A nanobody against Helicobacter pylori phosphate acetyltransferase

The target is phosphate acetyltransferase from Helicobacter pylori, or possibly one domain of it: MGLEKKAKKQIKKVVLPESEDERILKAAHRLNAMGAVGLILLGDKEAINSKNLNLNLENVEIIDPSTSHYREEFANSLYELRKSKGLSEQEAEQLVLDKTYFATMLVHSGYAHAMVSGVNHS

The starting binder is a nanobody (VHH) of 124 residues: QVQLVESGGGLVQAGGSLRLSCAASERPFSLGLMGWFRQAPGKEREFVAAINLVFDTTDYADSVKGRFTISRDNNKNTISLQMNSLKPEDTAVYYCAAPKRPTMYTGESYFGHWGQGTQVTVSS

A model of the two together, with the target as the first chain:
Amino acid sequence: MGLEKKAKKQIKKVVLPESEDERILKAAHRLNAMGAVGLILLGDKEAINSKNLNLNLENVEIIDPSTSHYREEFANSLYELRKSKGLSEQEAEQLVLDKTYFATMLVHSGYAHAMVSGVNHS
Amino acid sequence: QVQLVESGGGLVQAGGSLRLSCAASERPFSLGLMGWFRQAPGKEREFVAAINLVFDTTDYADSVKGRFTISRDNNKNTISLQMNSLKPEDTAVYYCAAPKRPTMYTGESYFGHWGQGTQVTVSS
Repeated sequence: MGLEKKAKKQIKKVVLPESEDERILKAAHRLNAMGAVGLILLGDKEAINSKNLNLNLENVEIIDPSTSHYREEFANSLYELRKSKGLSEQEAEQLVLDKTYFATMLVHSGYAHAMVSGVNHS
Repeated sequence: QVQLVESGGGLVQAGGSLRLSCAASERPFSLGLMGWFRQAPGKEREFVAAINLVFDTTDYADSVKGRFTISRDNNKNTISLQMNSLKPEDTAVYYCAAPKRPTMYTGESYFGHWGQGTQVTVSS
């Protein structure tokens, strides 16, 4: 029965919502090369590629909140979580389009372990 | 178009307390965040406190931590700022603010809806 060897060891996934920042893209490249964590960037894949930074992001998941198949799930989850506080379905649908709320829902729903946002506080 | 109206300012002696309120004309959840900024004469406007209305998390400037408390009233589109242990350095016009669009970031550049401000004067 090899239960003790089943893959409880999962690479932790980290969400980087600030994909428009070249410093974040370069950090994603370095972290991807190290292989220590799984990465999710939030943004438009073609816009990221058009920056011509010559970075290897092949194994980095790139998700656009506006077109993601997670969008409806996350809006529904956010609504259910906060409807007792007065949040409406329409408000939840709008909030999850924002990269910071989308990243939060990725972590809350278990699709990512953590969100890193360190360059956008001013 | 969200409109914000502050109230509760006034004159108070050092060590005293005041409670500010900010009423929003519409439900602020679609913006996600509300906050307080202040501007003393001759100084730049500075962040004071913010509350995320979706998750009920709060953030404070270091200069006010432990003395000020931001909170919200459910079902009333109102946030409040309880200001205790006031110092003359807290003298300023206090502005309620909300972001231009949904965000969890509290940098001033993300804020685009501003009240007219309410004066707080702390005498020594």

Residues are numbered sequentially along each chain, without an antibody numbering scheme. All structures and binding outcomes here are computed predictions, not measurements.

The site combines helices with neighboring loops. Target residues L78, L95, Y101 and T104 form a largely nonpolar patch, bordered by the charged R82, K85 and E91. The binder's CDR2 covers the patch with V54 and F55, while CDR1 meets E91 and the target loop carrying G86 and L87. CDR3 lies over target T100 and reaches E18 and S117. Each variant is made from, and compared with, the best design so far, called the incumbent.

With F55L in CDR2, computed binding goes down. The phenylalanine rests against target L78, Y101 and T104, whereas the leucine loses this packing and makes only a backbone hydrogen bond to target R82. The neighboring binder residue D56 also loses its salt bridge to R82. Leucine is hydrophobic too, so the patch probably needs the reach and flat surface of a ring.

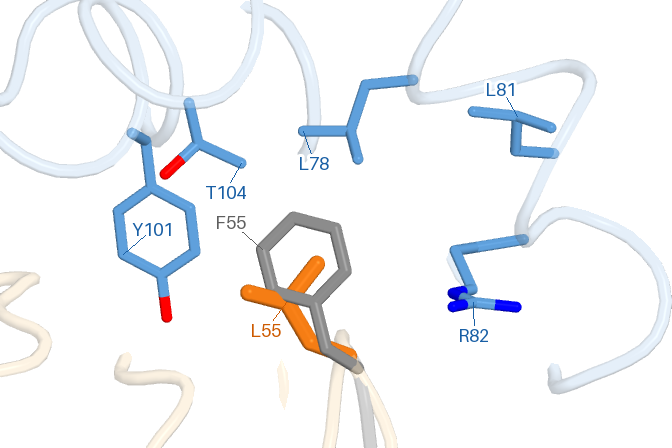
F55L is shown with the old side chain in gray, the new one in orange, and target L78, R82, Y101 and T104 in blue. These views use one predicted model apiece and draw its polar contacts as dashes; the text goes by what most predictions agree on, which may be fewer bonds.

The CDR2 edits V54I, F55L and D56L are together predicted to destabilize the complex greatly. In the incumbent, V54 and F55 cover the nonpolar patch and D56 pairs with target R82. The variant cannot be placed reliably on the target, so its contacts are unknown. It repeats the unfavorable F55L while removing a charge and enlarging a packed side chain, and either addition could deepen the loss.

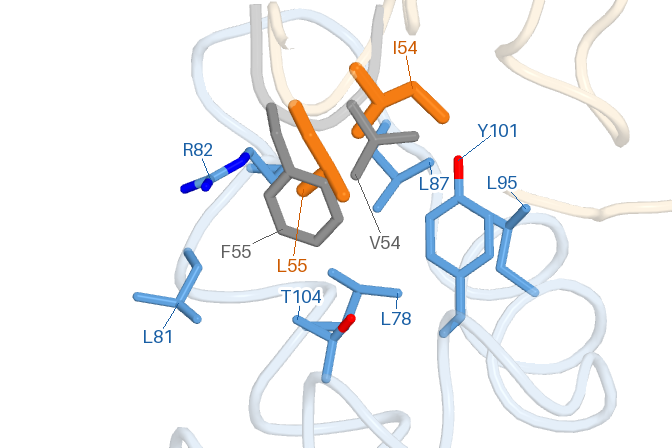
V54I and F55L are shown beside target L78, R82, L95, Y101 and T104.

Pairing R27G in CDR1 with Y110G in CDR3 sends computed binding sharply down. Binder R27 forms a salt bridge with target E91 and a hydrogen bond to the backbone of G86, while Y110 only grazes target N120. Glycine offers no side chain for these contacts and may loosen both loops. No dependable binding geometry emerges, and the effects of the edits cannot be separated.

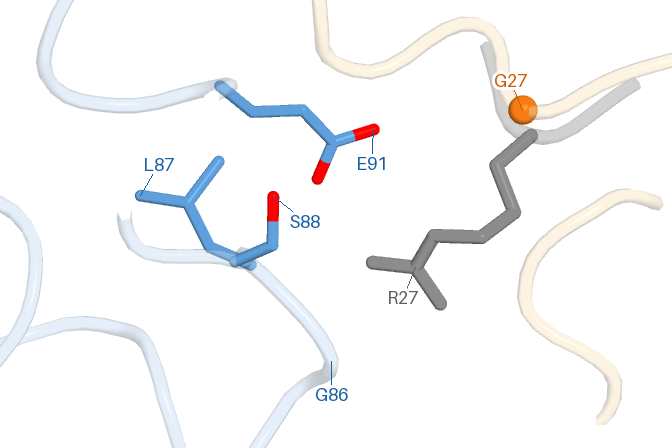
R27G is shown near target G86, L87, S88 and E91.

P102G, in CDR3, is predicted to destabilize the complex. The proline sits against target L95, but the glycine merely brushes L95, D98 and Y101. Binder M104 gains a contact with target T104, yet V54 loses its packing against L95 and binder T103 its backbone hydrogen bond to Y101. Lost nonpolar surface and a more flexible loop are both plausible causes.

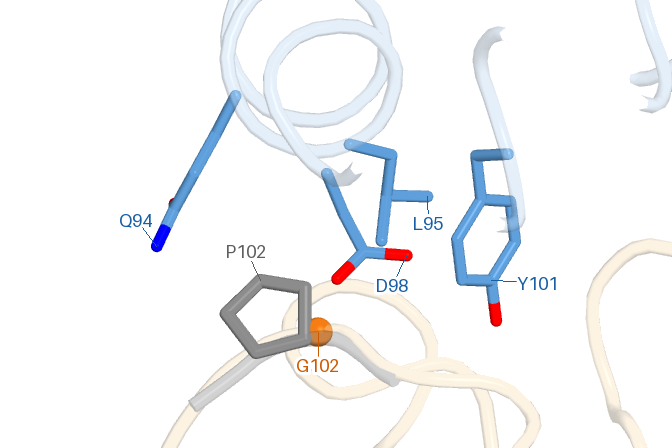
P102G is shown with target Q94, L95, D98 and Y101.

When S30T in CDR1 joins F55Y and D56W in CDR2, computed binding goes down. The threonine keeps the serine's contact with target E91, and the tyrosine keeps the ring's contacts with target L78, Y101 and T104. The clearest change is at position 56, where a salt bridge to target R82 gives way to tryptophan lying against K85. That exchange may explain the decline, which comes even though binder framework residue R72 is no longer close to these like charges.

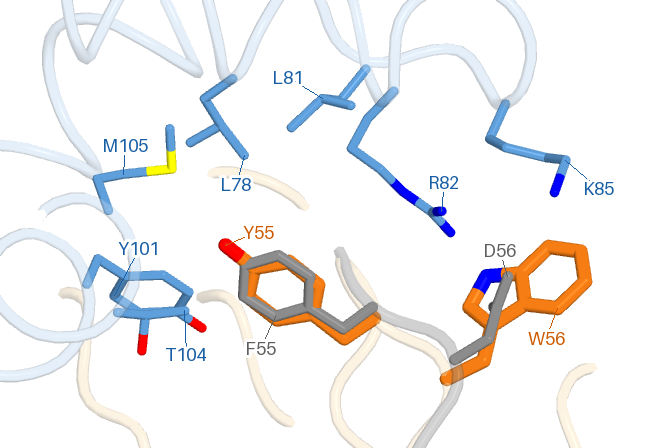
F55Y and D56W are shown among target L78, R82, K85, Y101 and T104.

The single CDR3 edit M104L lowers computed binding steeply. The methionine lies against target T100 and Y101, and its backbone forms a hydrogen bond to T100. With leucine, the prediction settles on no convincing complex. The side chains are similar in size and polarity, which suggests that shape matters: a flexible, unbranched chain may fit where a forked one cannot.

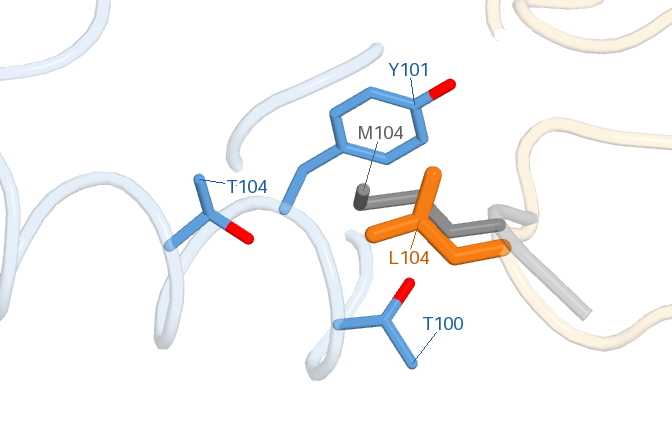
M104L is shown against target T100, Y101 and T104.

A variant with G32D in CDR1, D56E in CDR2 and Y105T in CDR3 is predicted to destabilize the complex severely, and its placement is uncertain. Binder G32 lies at the edge of target L95 and Y101, where a carboxylate could be awkward. Glutamate at 56 keeps the charge that pairs with target R82 but lengthens its reach. Threonine at 105 is probably too short for the tyrosine's hydrogen bonds to target E18 and S117. Any of these could contribute.

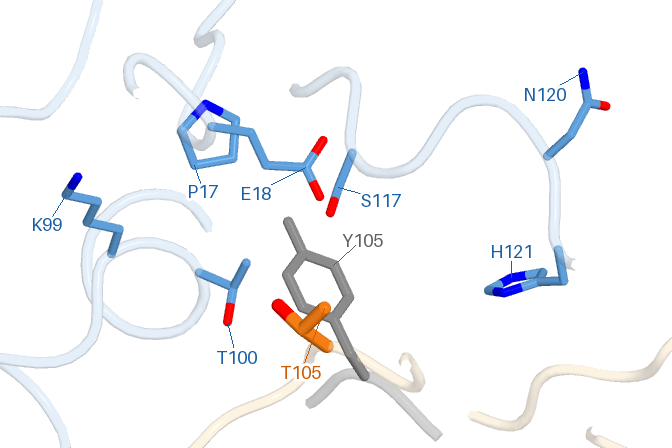
Y105T is shown with target E18, K99, T100 and S117.

Computed binding also falls far with N52M in CDR2 plus G107P and Y110R in CDR3. Binder N52 forms a hydrogen bond to target Y101, which methionine is poorly suited to replace. G107 and Y110 make only glancing contact with target H121 and N120, respectively, although proline could reshape the loop. Without a trustworthy model of this complex, the cause stays open.

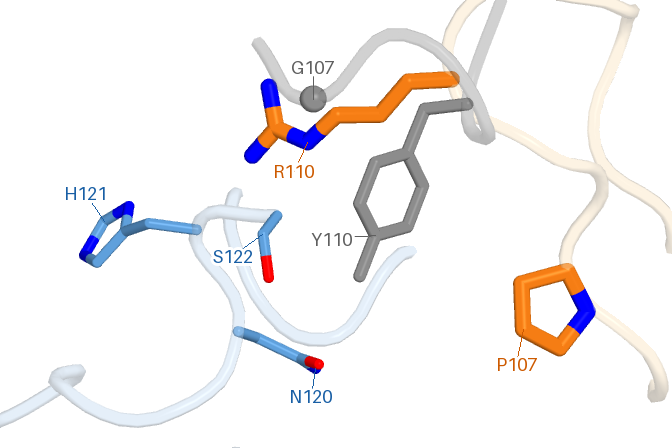
Y110R and G107P are shown near target N120, H121 and S122, with the variant laid onto the earlier design's pose.

Combining V54I in CDR2 with T103I and S109G in CDR3 brings a large drop in computed binding. Binder V54 nestles among target L78, L95 and Y101, T103 bonds to Y101 through its backbone, and S109 scarcely reaches target S122. The variant has no well-defined position on the target. V54I is shared with an earlier large loss, so crowding is possible, but neither variant isolates it.

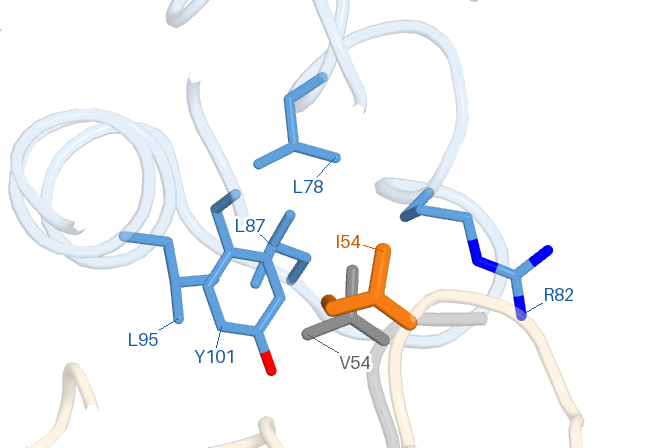
V54I is shown among target L78, R82, L95 and Y101, with the variant superimposed on the earlier design's pose.

With G107Q in CDR3, computed binding goes up, and this variant becomes the incumbent. Where glycine only skims target H121, glutamine packs against V119. Binder Y105 now touches V119 too, and the backbones of binder T57 and M104 form hydrogen bonds with target S122, although T103 loses its bond to target Y101. The longer side chain appears to help the binder engage the loop at the end of the target sequence.

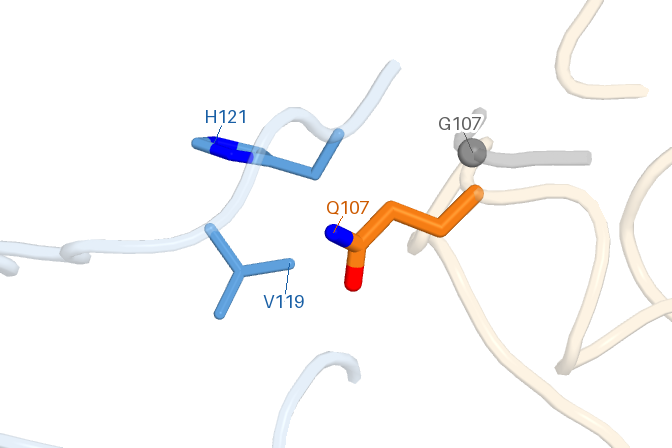
G107Q is shown beside target V119 and H121.

N52Q in CDR2 and Y105S in CDR3 are jointly predicted to destabilize the complex greatly. In the incumbent, Y105 forms a hydrogen bond to target E18 and packs against E18, K99, T100, V119 and H121, a surface that serine cannot span. Glutamine at 52 may also overshoot the asparagine's bond to target Y101. These are inferences from the old contacts, since the variant yields no reliable arrangement.

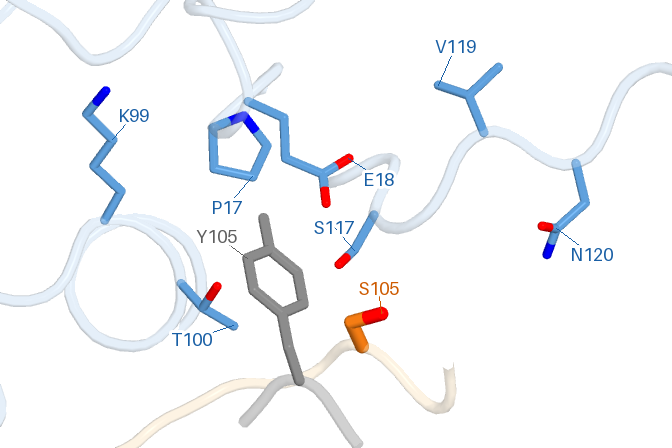
Y105S is shown with target E18, K99, T100 and V119.

R27I, in CDR1, makes computed binding go down. The arginine's salt bridge to target E91 and hydrogen bond to the G86 backbone disappear, and isoleucine finds no lasting partner. Binder F29 also loses contact with target K85. A new contact between binder D59 and target S122, and the return of the T103 bond to target Y101, do not compensate. This edge of the site seems to favor a long, positively charged hydrogen bond donor.

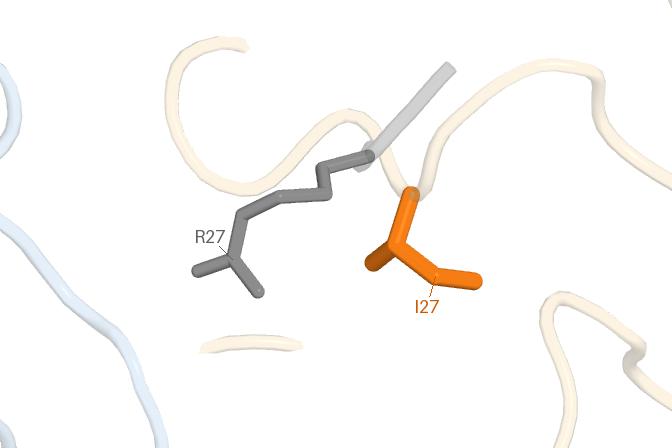
R27I is shown with the old binder laid onto the new pose and no target residue close enough to draw.

With R27S and L33Y in CDR1 and V54L in CDR2, computed binding drops sharply, and the binder's placement becomes unreliable. Serine cannot supply the salt bridge to target E91. Tyrosine adds bulk where L33 lightly touches target S122, and leucine enlarges a valine that fits against target L95 and Y101. The missing arginine probably accounts for part of the loss, but the individual shares are unknown.

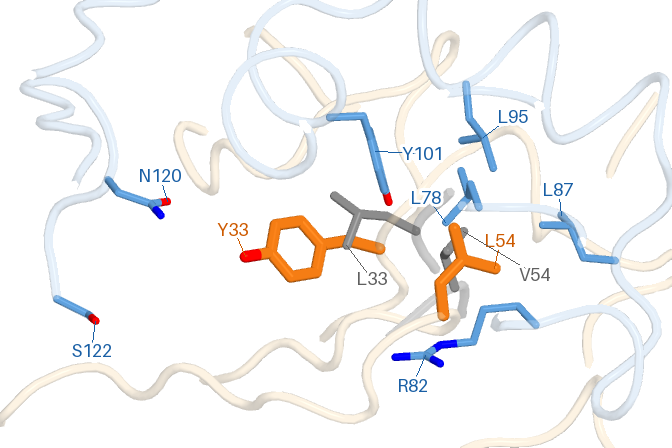
V54L and L33Y are shown with target L78, R82, L95, Y101 and S122.

The CDR3 edit Y105E is predicted to destabilize the complex strongly. A ring that packs broadly and bonds to target E18 is replaced by a carboxylate close to that same acidic residue. Backbone hydrogen bonds from binder G32, T57 and M104 to target Y101, S122 and T100, respectively, are lost as well. Charge repulsion and lost packing likely combine to unsettle the wider interface.

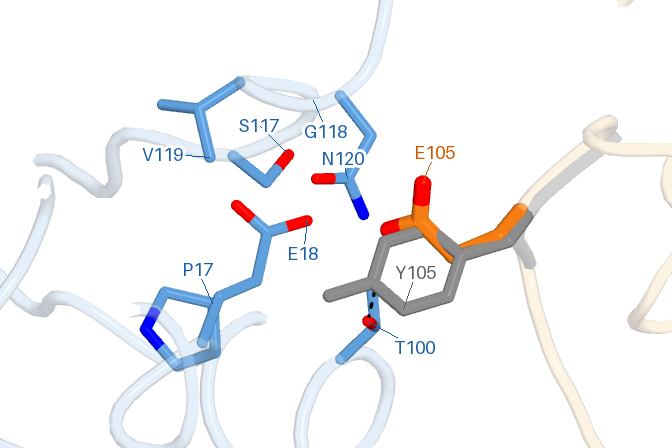
Y105E is shown near target P17, E18, T100, S117 and V119.

L53W in CDR2 and P102I in CDR3 are together predicted to stabilize the complex, and both pass into the new incumbent. L53 has no persistent target contact, whereas tryptophan lies against target L87 and bonds to R82 through its backbone. Isoleucine extends the proline's contact with target L95 to Q94, D98 and Y101. Nearby, binder L31 gains target E91 and L95 and binder F55 reaches target M105, while F29 leaves target K85 and G86 and G32 loses its bond to Y101. Fuller coverage of nonpolar surface is the likely benefit, though neither edit can be credited alone.

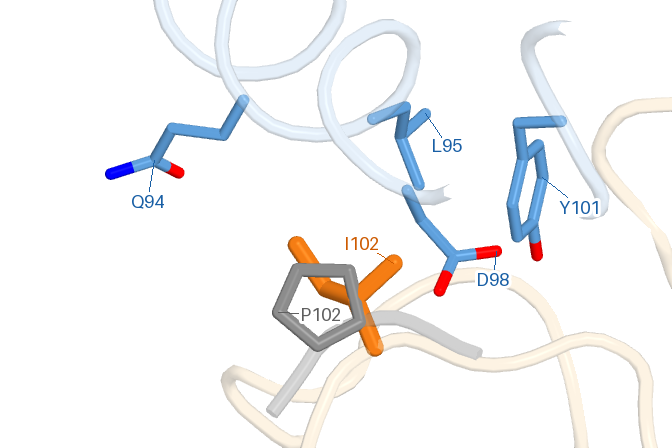
P102I is shown against target Q94, L95, D98 and Y101.

Computed binding goes down with T106S in CDR3. The threonine packs against target S122, while serine holds no consistent contact. Since the hydroxyl remains, the missing methyl group is the probable cause, either through its own packing or by steadying the residue's orientation.

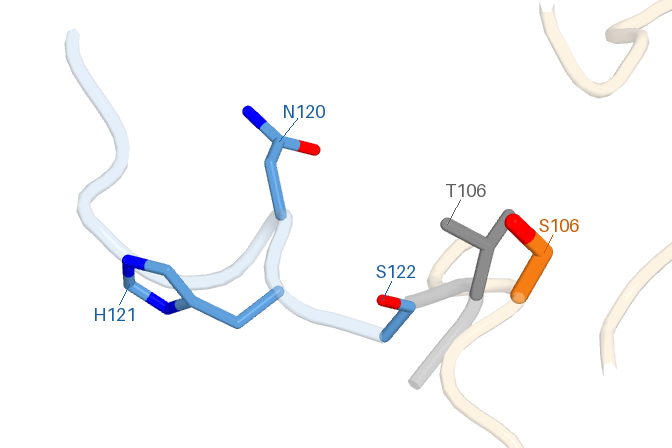
T106S is shown beside target N120, H121 and S122.

Y105L, also in CDR3, lowers computed binding. Leucine retains packing against target T100 but gives up the tyrosine's hydrogen bond to E18 and its packing against E18 and K99. The penalty is milder than that of glutamate in the previous incumbent. Nonpolar bulk thus seems to do part of the job, with the ring and its hydroxyl supplying the rest.

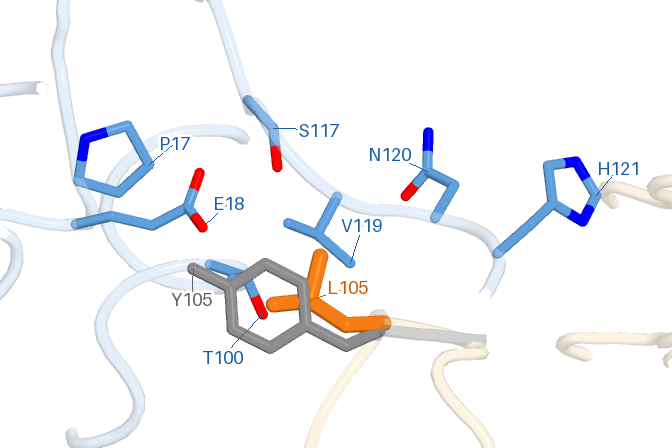
Y105L is shown with target P17, E18, T100 and V119.

F29V and L31V in CDR1, combined with N52D in CDR2, raise computed binding, and the variant replaces the incumbent. Position 29 has no steady contact before or after, and V31 meets target E91 and L95 as leucine does. D52 preserves the hydrogen bond to target Y101 and now also packs against it, while binder D59 gains contact with target H121. Aspartate's close match to asparagine in shape may be why it fits, but these modest changes do not clearly explain the gain or assign it to one edit.

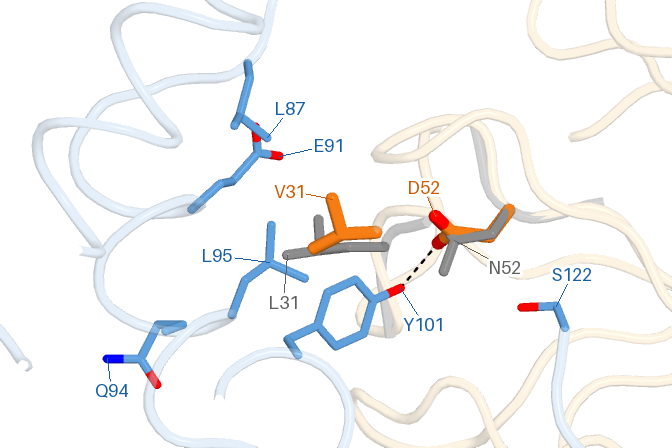
L31V and N52D are shown with target L87, E91, L95 and Y101.

This incumbent is the best design overall, with computed binding far above that of the start. It carries F29V, L31V, N52D, L53W, P102I and G107Q.

Its sequence is: QVQLVESGGGLVQAGGSLRLSCAASERPVSVGLMGWFRQAPGKEREFVAAIDWVFDTTDYADSVKGRFTISRDNNKNTISLQMNSLKPEDTAVYYCAAPKRITMYTQESYFGHWGQGTQVTVSS

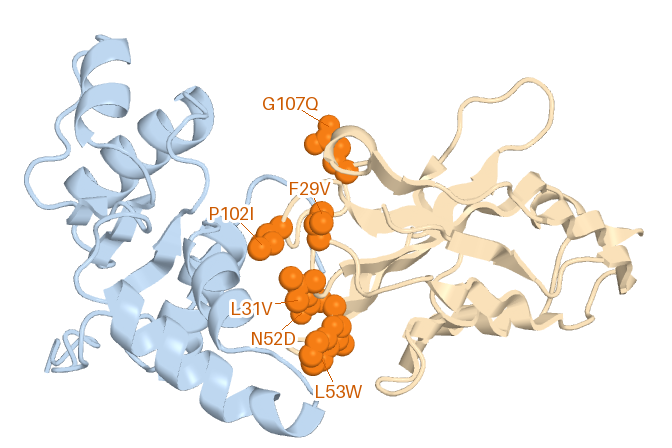
The whole final complex is shown with the target in pale blue, the binder in pale orange, and side chains that differ from the start as orange spheres.

The predictions favor a binder that covers the target's L78, L95 and Y101 patch with closely fitted nonpolar side chains: valine at 54, an aromatic ring at 55 and methionine at 104, extended by tryptophan at 53 together with isoleucine at 102. Around this core they favor matched polar partners, with binder R27 facing target E91, D56 facing R82, a short hydrogen-bonding residue at 52 facing Y101, and Y105 facing E18. Threonine at 106 and glutamine at 107 are preferred near the target loop from V119 to S122.

The predictions disfavor glycine at binder position 102, leucine at 55, 104 or 105, removal of the arginine at 27, and especially a negative charge beside target E18. Larger residues at 52, 54 and 56 also warrant caution, although they appear only in combination with other edits. Against this target, chemical similarity is an unreliable guide, and the favored edits add contact while preserving the salt bridges and the shapes of the central side chains.